User: How can an antibody grip a helical surface where leucines, alanines and a tyrosine lie beside polar and charged side chains? That is the problem at this site on poly(A) polymerase from Eubacteriales, whose sequence here may be just one domain.

Target: MTLTSHTDFAAFLEAVQQCRGEVLFCTREGDKLNLKSTLSKYLFAALAGNEELLRKGKIVCQFPQDEEKLTHILSASM

Starting Fv: VH: QITLKESGPTLVKPTQTLTLTCSFSGFSLTTPGLAVGWIRQPPGKALEWLALIDADDDKTHTTSLKTRLTISKDTSKNQVVLTMTNMDPVDTATYYCARYDIDLEPLYGYFSIWGQGTTVTVSS VL: ELVLTQPPSVSAAPGQKVTISCSGSSSNIGSAPVSWYQQLPGTAPKLLIYDNSKRASGIPDRFSGSKSGTSATLGITGLQTGDEADYYCGTLDVSGLDPVFGGGTELTVL

Predicted structure:
């Protein structure tokens, strides 16, 4: 799934913390940011101000249940 | 008192693998928001960041060298290890390890405390 | 070419003021906070300034930092001969997710 500059990133990252498994932000360059780690949260928060880079990346969940949860949260916040 | 110290070989032949160890004290790499990184400086040249590893075992590597670099940690020993494959004379530099401090509110990251560095010469 | 551009050298007399610039882009200085490092001859770098303008512990208030748009500035007042060093800016380049440094500025106190 893909994020936009209109995403409530604080609420999104909080929802990620509640996920059962890993949640990755994957860039087109092949970087994989584990959104449960402080380093990757920092890198993600810094790049999220760049809508082009944000739009080119995607969220990948280890478990389908987590993907459904995050999709629902993003729909509700839009 | 927080300290970091680099150790490893000072002379390496071309094509060999360099392994450097950062031994630190005064903090643990288990605290969220702390990381350890490696930076190098060729003689008379600028600083170049190489890699980071954080408390959650998340890792980043400079894009140009990521296929040659591996970073790992042993939190029980307060050590971080950098491995760089296929060394070349252009990799001759002083190699530093440094603590990287991260905060999300406000958002910032910076190299707070540096080791004294170790000079590695790549020559036949 | 380096992502962050600094003047190669600056100089001033003891007691005077200098500024050191760091020029970047919207993908680095425009997106992430700036830090400054001092490297005295033959030594490791030391943190001076983080979060654009905050001084590290033990750094005197004659060192200051600021950021405007895609540029950052280190200011040093009351210059002392012990301030002769190389100075580096640093930030995050969000396009590559890399910490990056400027090319460094050699300060000479004449």
């Amino acid at each position: 799934m893909t994020l936009t500059s209109h995403t409530d990133f604080a609420a999104f990252l909080e929802a990620v913390q509640q996920c059962r498994g890993e949640v990755l932000f994957c860039t087109r360059e092949g970087d994989k940011l584990n959104l449960k780690s402080t380093l990757s949260k920092y890198l993600f928060a810094a790049l999220a101000g760049n809508e082009e880079l944000l739009r080119k990346g995607k969220i990948v969940c280890q478990f389908p249940q987590d993907e459904e949860k995050l999709t629902h949260i993003l729909s509700a916040s839009m | 008192q927080i300290t970091l110290k680099e150790s490893g070989p000072t002379l390496v032949k071309p094509t060999q693998t360099l392994t450097l160890t950062c031994s630190f004290s005064g903090f643990s790499l288990t605290t969220p928001g702390l990381a350890v990184g490696w930076i190098r400086q060729p003689p008379g040249k600028a600083l170049e960041w190489l890699a980071l590893i954080d408390a959650d075992d998340d890792k980043t590597h400079t894009t140009s060298l990521k296929t040659r670099l591996t970073i790992s940690k042993d939190t029980s020993k307060n050590q971080v290890v950098l491995t760089m494959t296929n060394m070349d004379p252009v990799d001759t530099a002083t190699y530093y390890c440094a603590r990287y401090d991260i905060d999300l509110e406000p958002l910032y990251g910076y190299f707070s405390i540096w080791g004294q560095g170790t000079t590695v010469t790549v020559s036949s | 070419e380096l992502v962050l551009t600094q003047p190669p050298s600056v100089s001033a007399a003891p007691g005077q003021k200098v500024t050191i610039s760091c020029s970047g882009s919207s993908s680095n200085i425009g997106s992430a906070p700036v830090s400054w490092y001092q490297q005295l001859p033959g030594t490791a770098p030391k943190l001076l300034i983080y979060d654009n303008s905050k001084r590290a512990s033990g750094i005197p208030d004659r060192f200051s930092g600021s950021k405007s748009g895609t540029s950052a500035t280190l200011g040093i007042t009351g210059l002392q001969t012990g301030d002769e060093a190389d100075y580096y800016c640093g930030t995050l380049d969000v396009s590559g997710l890399d910490p990056v440094f400027g090319g460094g500025t050699e300060l000479t106190v004449l």

Reply: It must cover nonpolar surface while leaving polar groups with water or hydrogen-bond partners. The structures and outcomes here are all predicted, with no binding measured. Numbering runs sequentially along each chain, and antibody residues are marked heavy or light.

User: What happens with heavy L107D and heavy G109A together?

Reply: Both lie in CDR-H3, where the leucine rests against target Y42, A45 and A46, and the glycine grazes Y42. The pair comes out behind the start in the prediction. No reliable pose emerges, and this design alone cannot separate their effects.

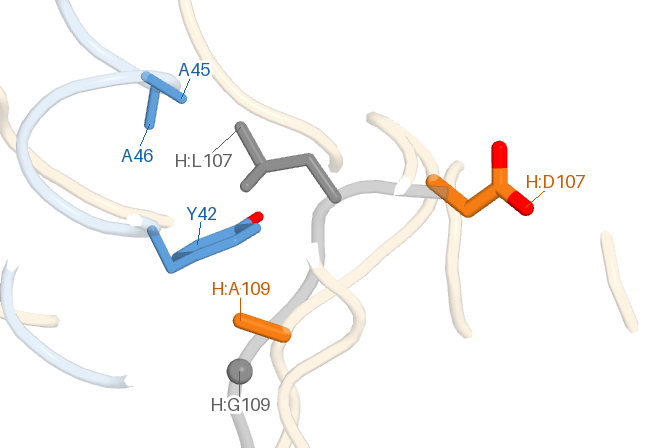
Heavy L107D and G109A near target Y42, A45 and A46, with old side chains gray, new ones orange and target residues blue. Each close-up shows one of several predicted models, with close polar atoms joined by dashes; the text counts only contacts that most of the models share.

User: And heavy G109A alone?

Reply: This adds a methyl group where glycine hardly reaches target Y42. The modelled interface improves, making this the current lead. Alanine packs against Y42, which heavy Y100 releases, and heavy L104 gains target T38. The methyl probably fills a small gap, and the previous setback now points to heavy L107D.

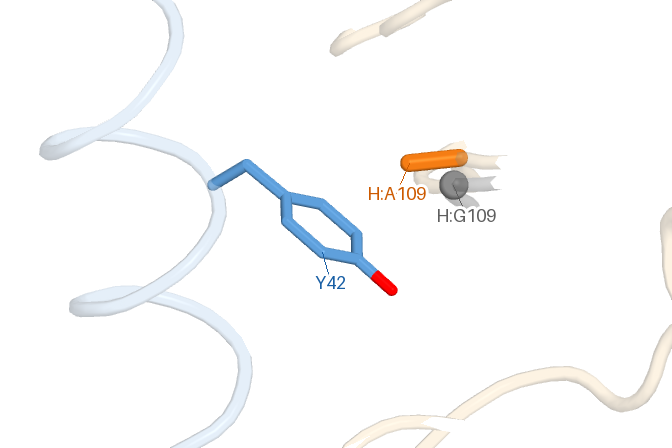
Heavy G109A beside target Y42.

User: What about adding heavy D58M and light A32T?

Reply: The CDR-H2 aspartate hydrogen-bonds to target S37 and S40, while the CDR-L1 alanine brushes Y42. Predicted binding is stronger, and both substitutions join the current lead. Methionine trades those bonds for packing against target L33 and S37, and threonine meets A46. Extra nonpolar contact may help, though neither change can be credited alone.

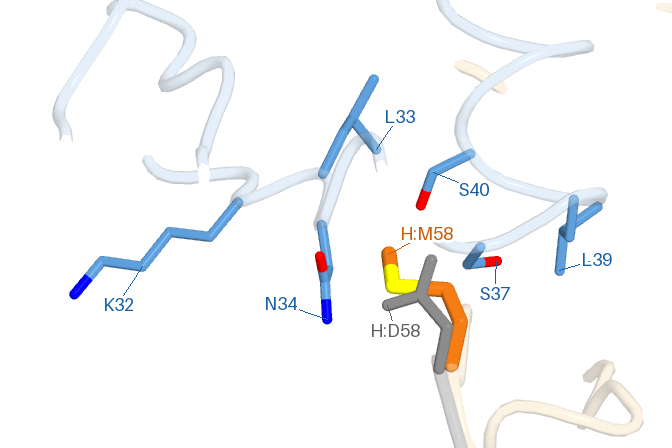
Heavy D58M among target L33, S37 and S40.

User: How do heavy L52F and heavy M58E fare?

Reply: In CDR-H2, the leucine touches target L39, and the methionine touches L33 and S37. The pair is predicted to be tolerated, with about the same result, so the current lead stays. Phenylalanine still contacts target L39, while glutamate hydrogen-bonds to S40 and the N34 backbone. Polar bonds may replace nonpolar packing here, or the two substitutions may offset each other.

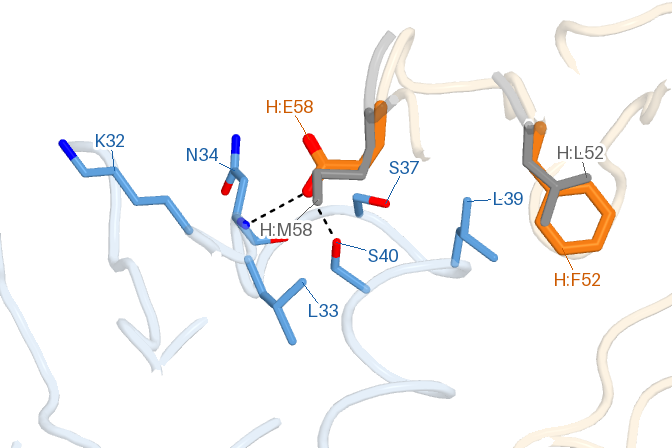
Heavy M58E and L52F near target N34, S37, L39 and S40.

User: What does light S95W do?

Reply: This CDR-L3 serine only skims target L53. The substitution is predicted to be severely damaging, and the antibody can no longer be placed with confidence. Tryptophan may be too bulky for this edge of the interface.

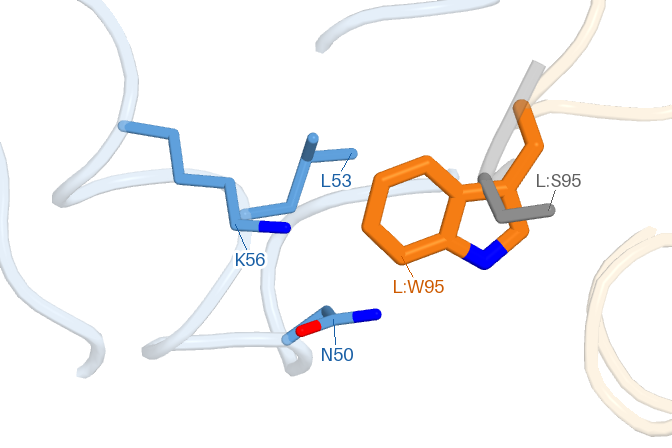
Light S95W near target N50, L53 and K56.

User: And heavy Y108L?

Reply: The CDR-H3 tyrosine makes only glancing contact with target Y42. The modelled interface deteriorates sharply against the current lead. Leucine is equally peripheral, but heavy D54 loses its packing against target L39, and light L97 loses target D31. The ring may support the shape of the binding loops, since its direct contacts explain little.

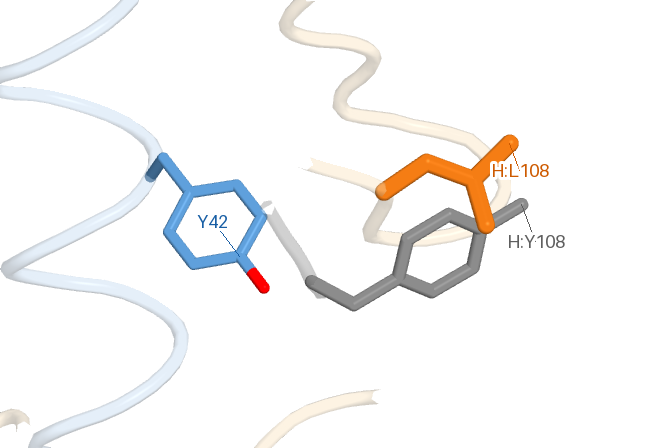
Heavy Y108L beside target Y42.

User: Suppose heavy Y108T comes with light L97F?

Reply: The tyrosine again just grazes target Y42, whereas the CDR-L3 leucine lies against D31, L33, L43 and L47. This design comes out behind in the prediction. Threonine stays marginal, and phenylalanine loses target L47. Heavy L52 and D54 let go of target L39, despite gains elsewhere, including heavy M58 reaching that residue. The fit seems to shift, and either substitution could be responsible.

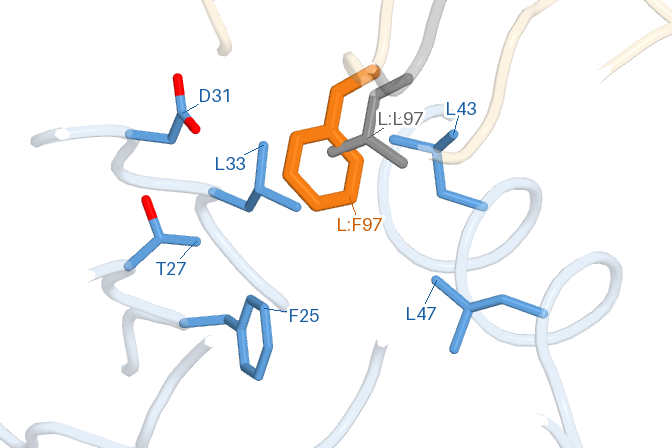
Light L97F among target D31, L33, L43 and L47.

User: What about heavy L107N?

Reply: In the current lead, this leucine covers target Y42 and A45. Predicted binding is far weaker, with no dependable pose. Asparagine is similar in size but polar, so together with the aspartate result, it suggests that this patch needs a hydrophobic partner.

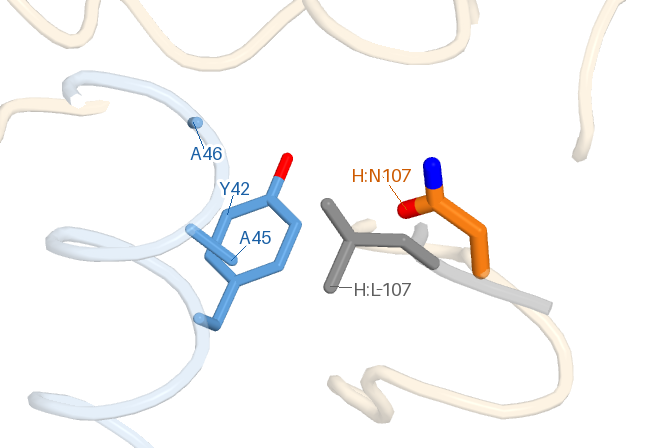
Heavy L107N, overlaid on the earlier design's pose, near target Y42, A45 and A46.

User: How does heavy A109Y compare?

Reply: The alanine sits against target Y42. Tyrosine is predicted to be highly damaging, and no trustworthy arrangement of the complex results. With alanine ahead of both glycine and tyrosine, the space probably fits a methyl group but not a ring.

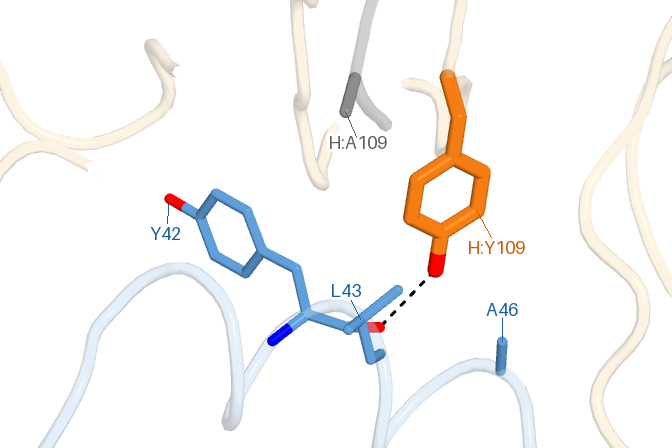
Heavy A109Y near target Y42, L43 and A46.

User: And light T32F?

Reply: The threonine contacts target A46. This design comes out far behind the current lead in the prediction. Phenylalanine reaches both Y42 and A46, and some contacts form elsewhere, but heavy D56 loses its hydrogen bond to the target T38 backbone, and light V94 loses target L47. The ring may push neighbouring loops out of position.

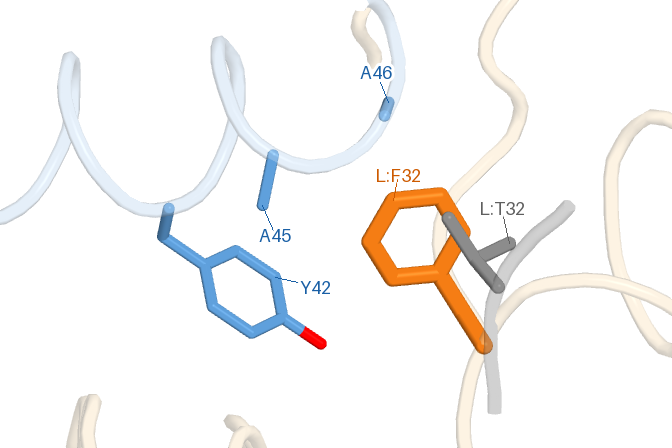
Light T32F beside target Y42, A45 and A46.

User: What happens with heavy L107W?

Reply: This replaces the leucine over target Y42 and A45 with a large aromatic group. The modelled interface deteriorates. Tryptophan covers Y42, A45 and A46 and hydrogen-bonds to the Y42 backbone, yet light V94 loses target L47 and light L97 loses target D31. Its hydrophobicity probably suits the patch, while its bulk disturbs the light chain's fit.

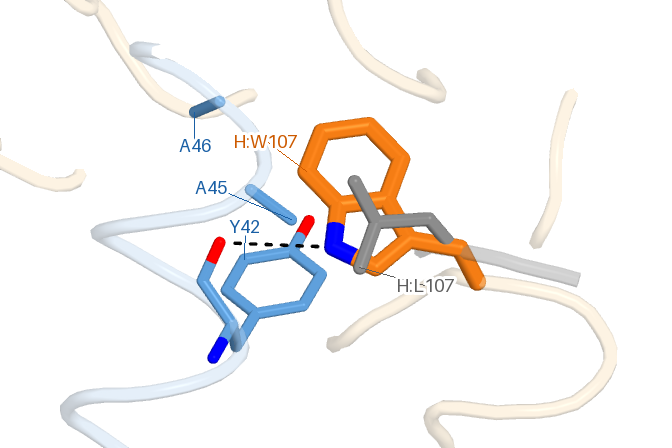
Heavy L107W near target Y42, A45 and A46.

User: What about heavy M58S?

Reply: The methionine lies along target L33 and S37. Predicted binding is much weaker. Serine touches L33 and hydrogen-bonds to S37 and the N34 backbone, and nearby heavy-chain backbone gains bonds too. However, heavy L52, heavy D56 and light V94 lose contacts with target L39, T38 and L47, respectively. A short side chain may draw this loop inward at the expense of the grip on the helix.

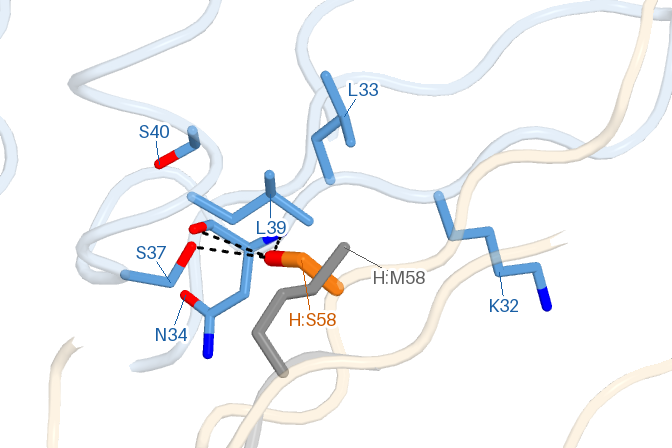
Heavy M58S among target L33, N34 and S37.

User: How does heavy L104K fare?

Reply: This CDR-H3 leucine nestles against target T38, K41 and Y42. The modelled interface deteriorates greatly. Lysine only brushes T38, and light V94 and L97 each lose packing. Its charge probably favors water and may be repelled by target K41.

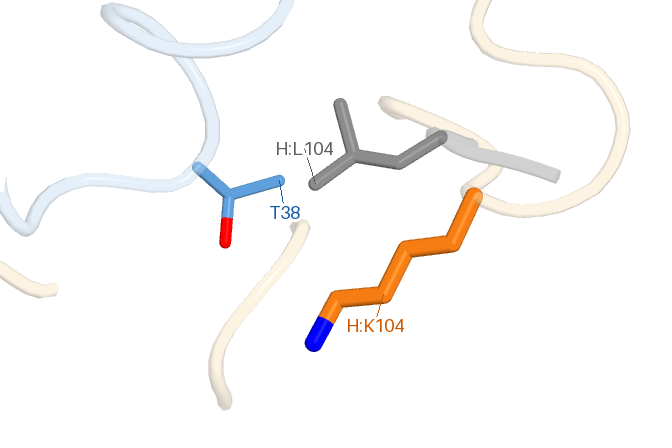
Heavy L104K near target T38, with the old binder overlaid on the new pose.

User: And heavy G33E?

Reply: The CDR-H1 glycine scarcely touches target T38. This design comes out ahead in the prediction and becomes the current lead. Glutamate itself makes little contact, but the heavy P32 backbone now hydrogen-bonds to T38, and heavy Y100 packs against target L39. Heavy D56 loses its bond to the T38 backbone. The benefit looks indirect, perhaps through a change in loop shape or flexibility.

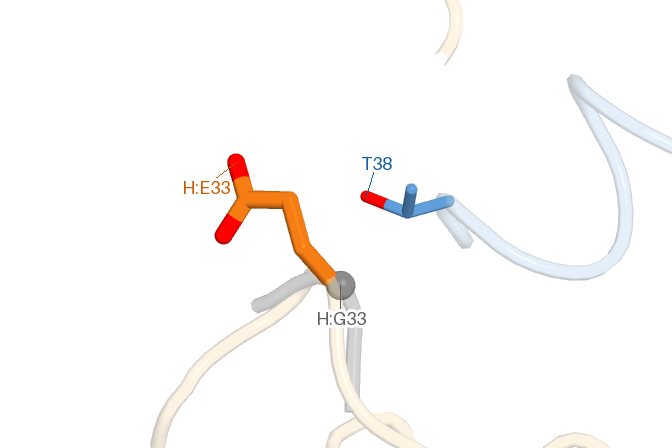
Heavy G33E beside target T38.

User: What does heavy D54Y do?

Reply: This CDR-H2 aspartate hydrogen-bonds to target S37 and the backbone of L39, and also rests against L39. Its replacement is predicted to be very damaging, leaving no credible pose. The compact carboxylate probably accepts a bond from an exposed backbone NH at the start of the helix, a geometry tyrosine would struggle to match.

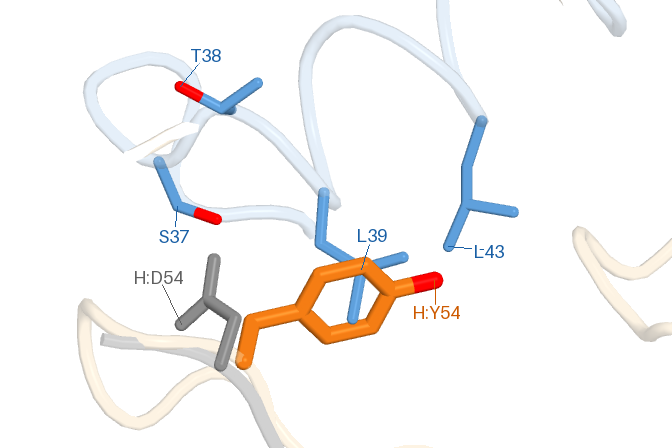
Heavy D54Y, overlaid on the earlier design's pose, near target S37, T38 and L39.

User: Which design ranks highest overall?

Reply: The one carrying heavy G33E, D58M and G109A with light A32T. It comes out far ahead of the start in the prediction, with a confidently modelled interface.

Its sequence: VH: QITLKESGPTLVKPTQTLTLTCSFSGFSLTTPELAVGWIRQPPGKALEWLALIDADDMKTHTTSLKTRLTISKDTSKNQVVLTMTNMDPVDTATYYCARYDIDLEPLYAYFSIWGQGTTVTVSS VL: ELVLTQPPSVSAAPGQKVTISCSGSSSNIGSTPVSWYQQLPGTAPKLLIYDNSKRASGIPDRFSGSKSGTSATLGITGLQTGDEADYYCGTLDVSGLDPVFGGGTELTVL

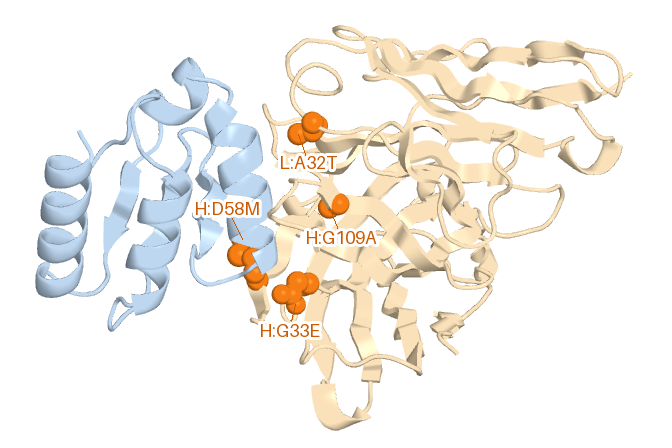
The whole final complex, with the target pale blue, the binder pale orange and side chains that differ from the start as orange spheres.

User: So what does this target want from a binder?

Reply: The predictions favor a closely fitted nonpolar cover for the helix. Heavy I102, L104, L107 and A109 surround target Y42, with leucine preferred at heavy 104 and 107 and alanine at heavy 109. Light L92, V94 and L97 extend the cover across target L43, A46 and L47, while heavy L52 and Y100 meet target L39.

At the polar edge, they favor a small hydrogen-bond acceptor at heavy 54 and a long side chain at heavy 58, either methionine or possibly glutamate, though each arrives alongside another substitution. Glutamate at heavy 33 and tyrosine at heavy 108 are preferred despite little direct contact.

They disfavor charged or polar replacements for the CDR-H3 leucines at heavy 104 and 107, serine at heavy 58, and large rings at heavy 54, 107 and 109 or light 32 and 95. A new local contact can cost more than it gains if the rest of the modelled interface loosens.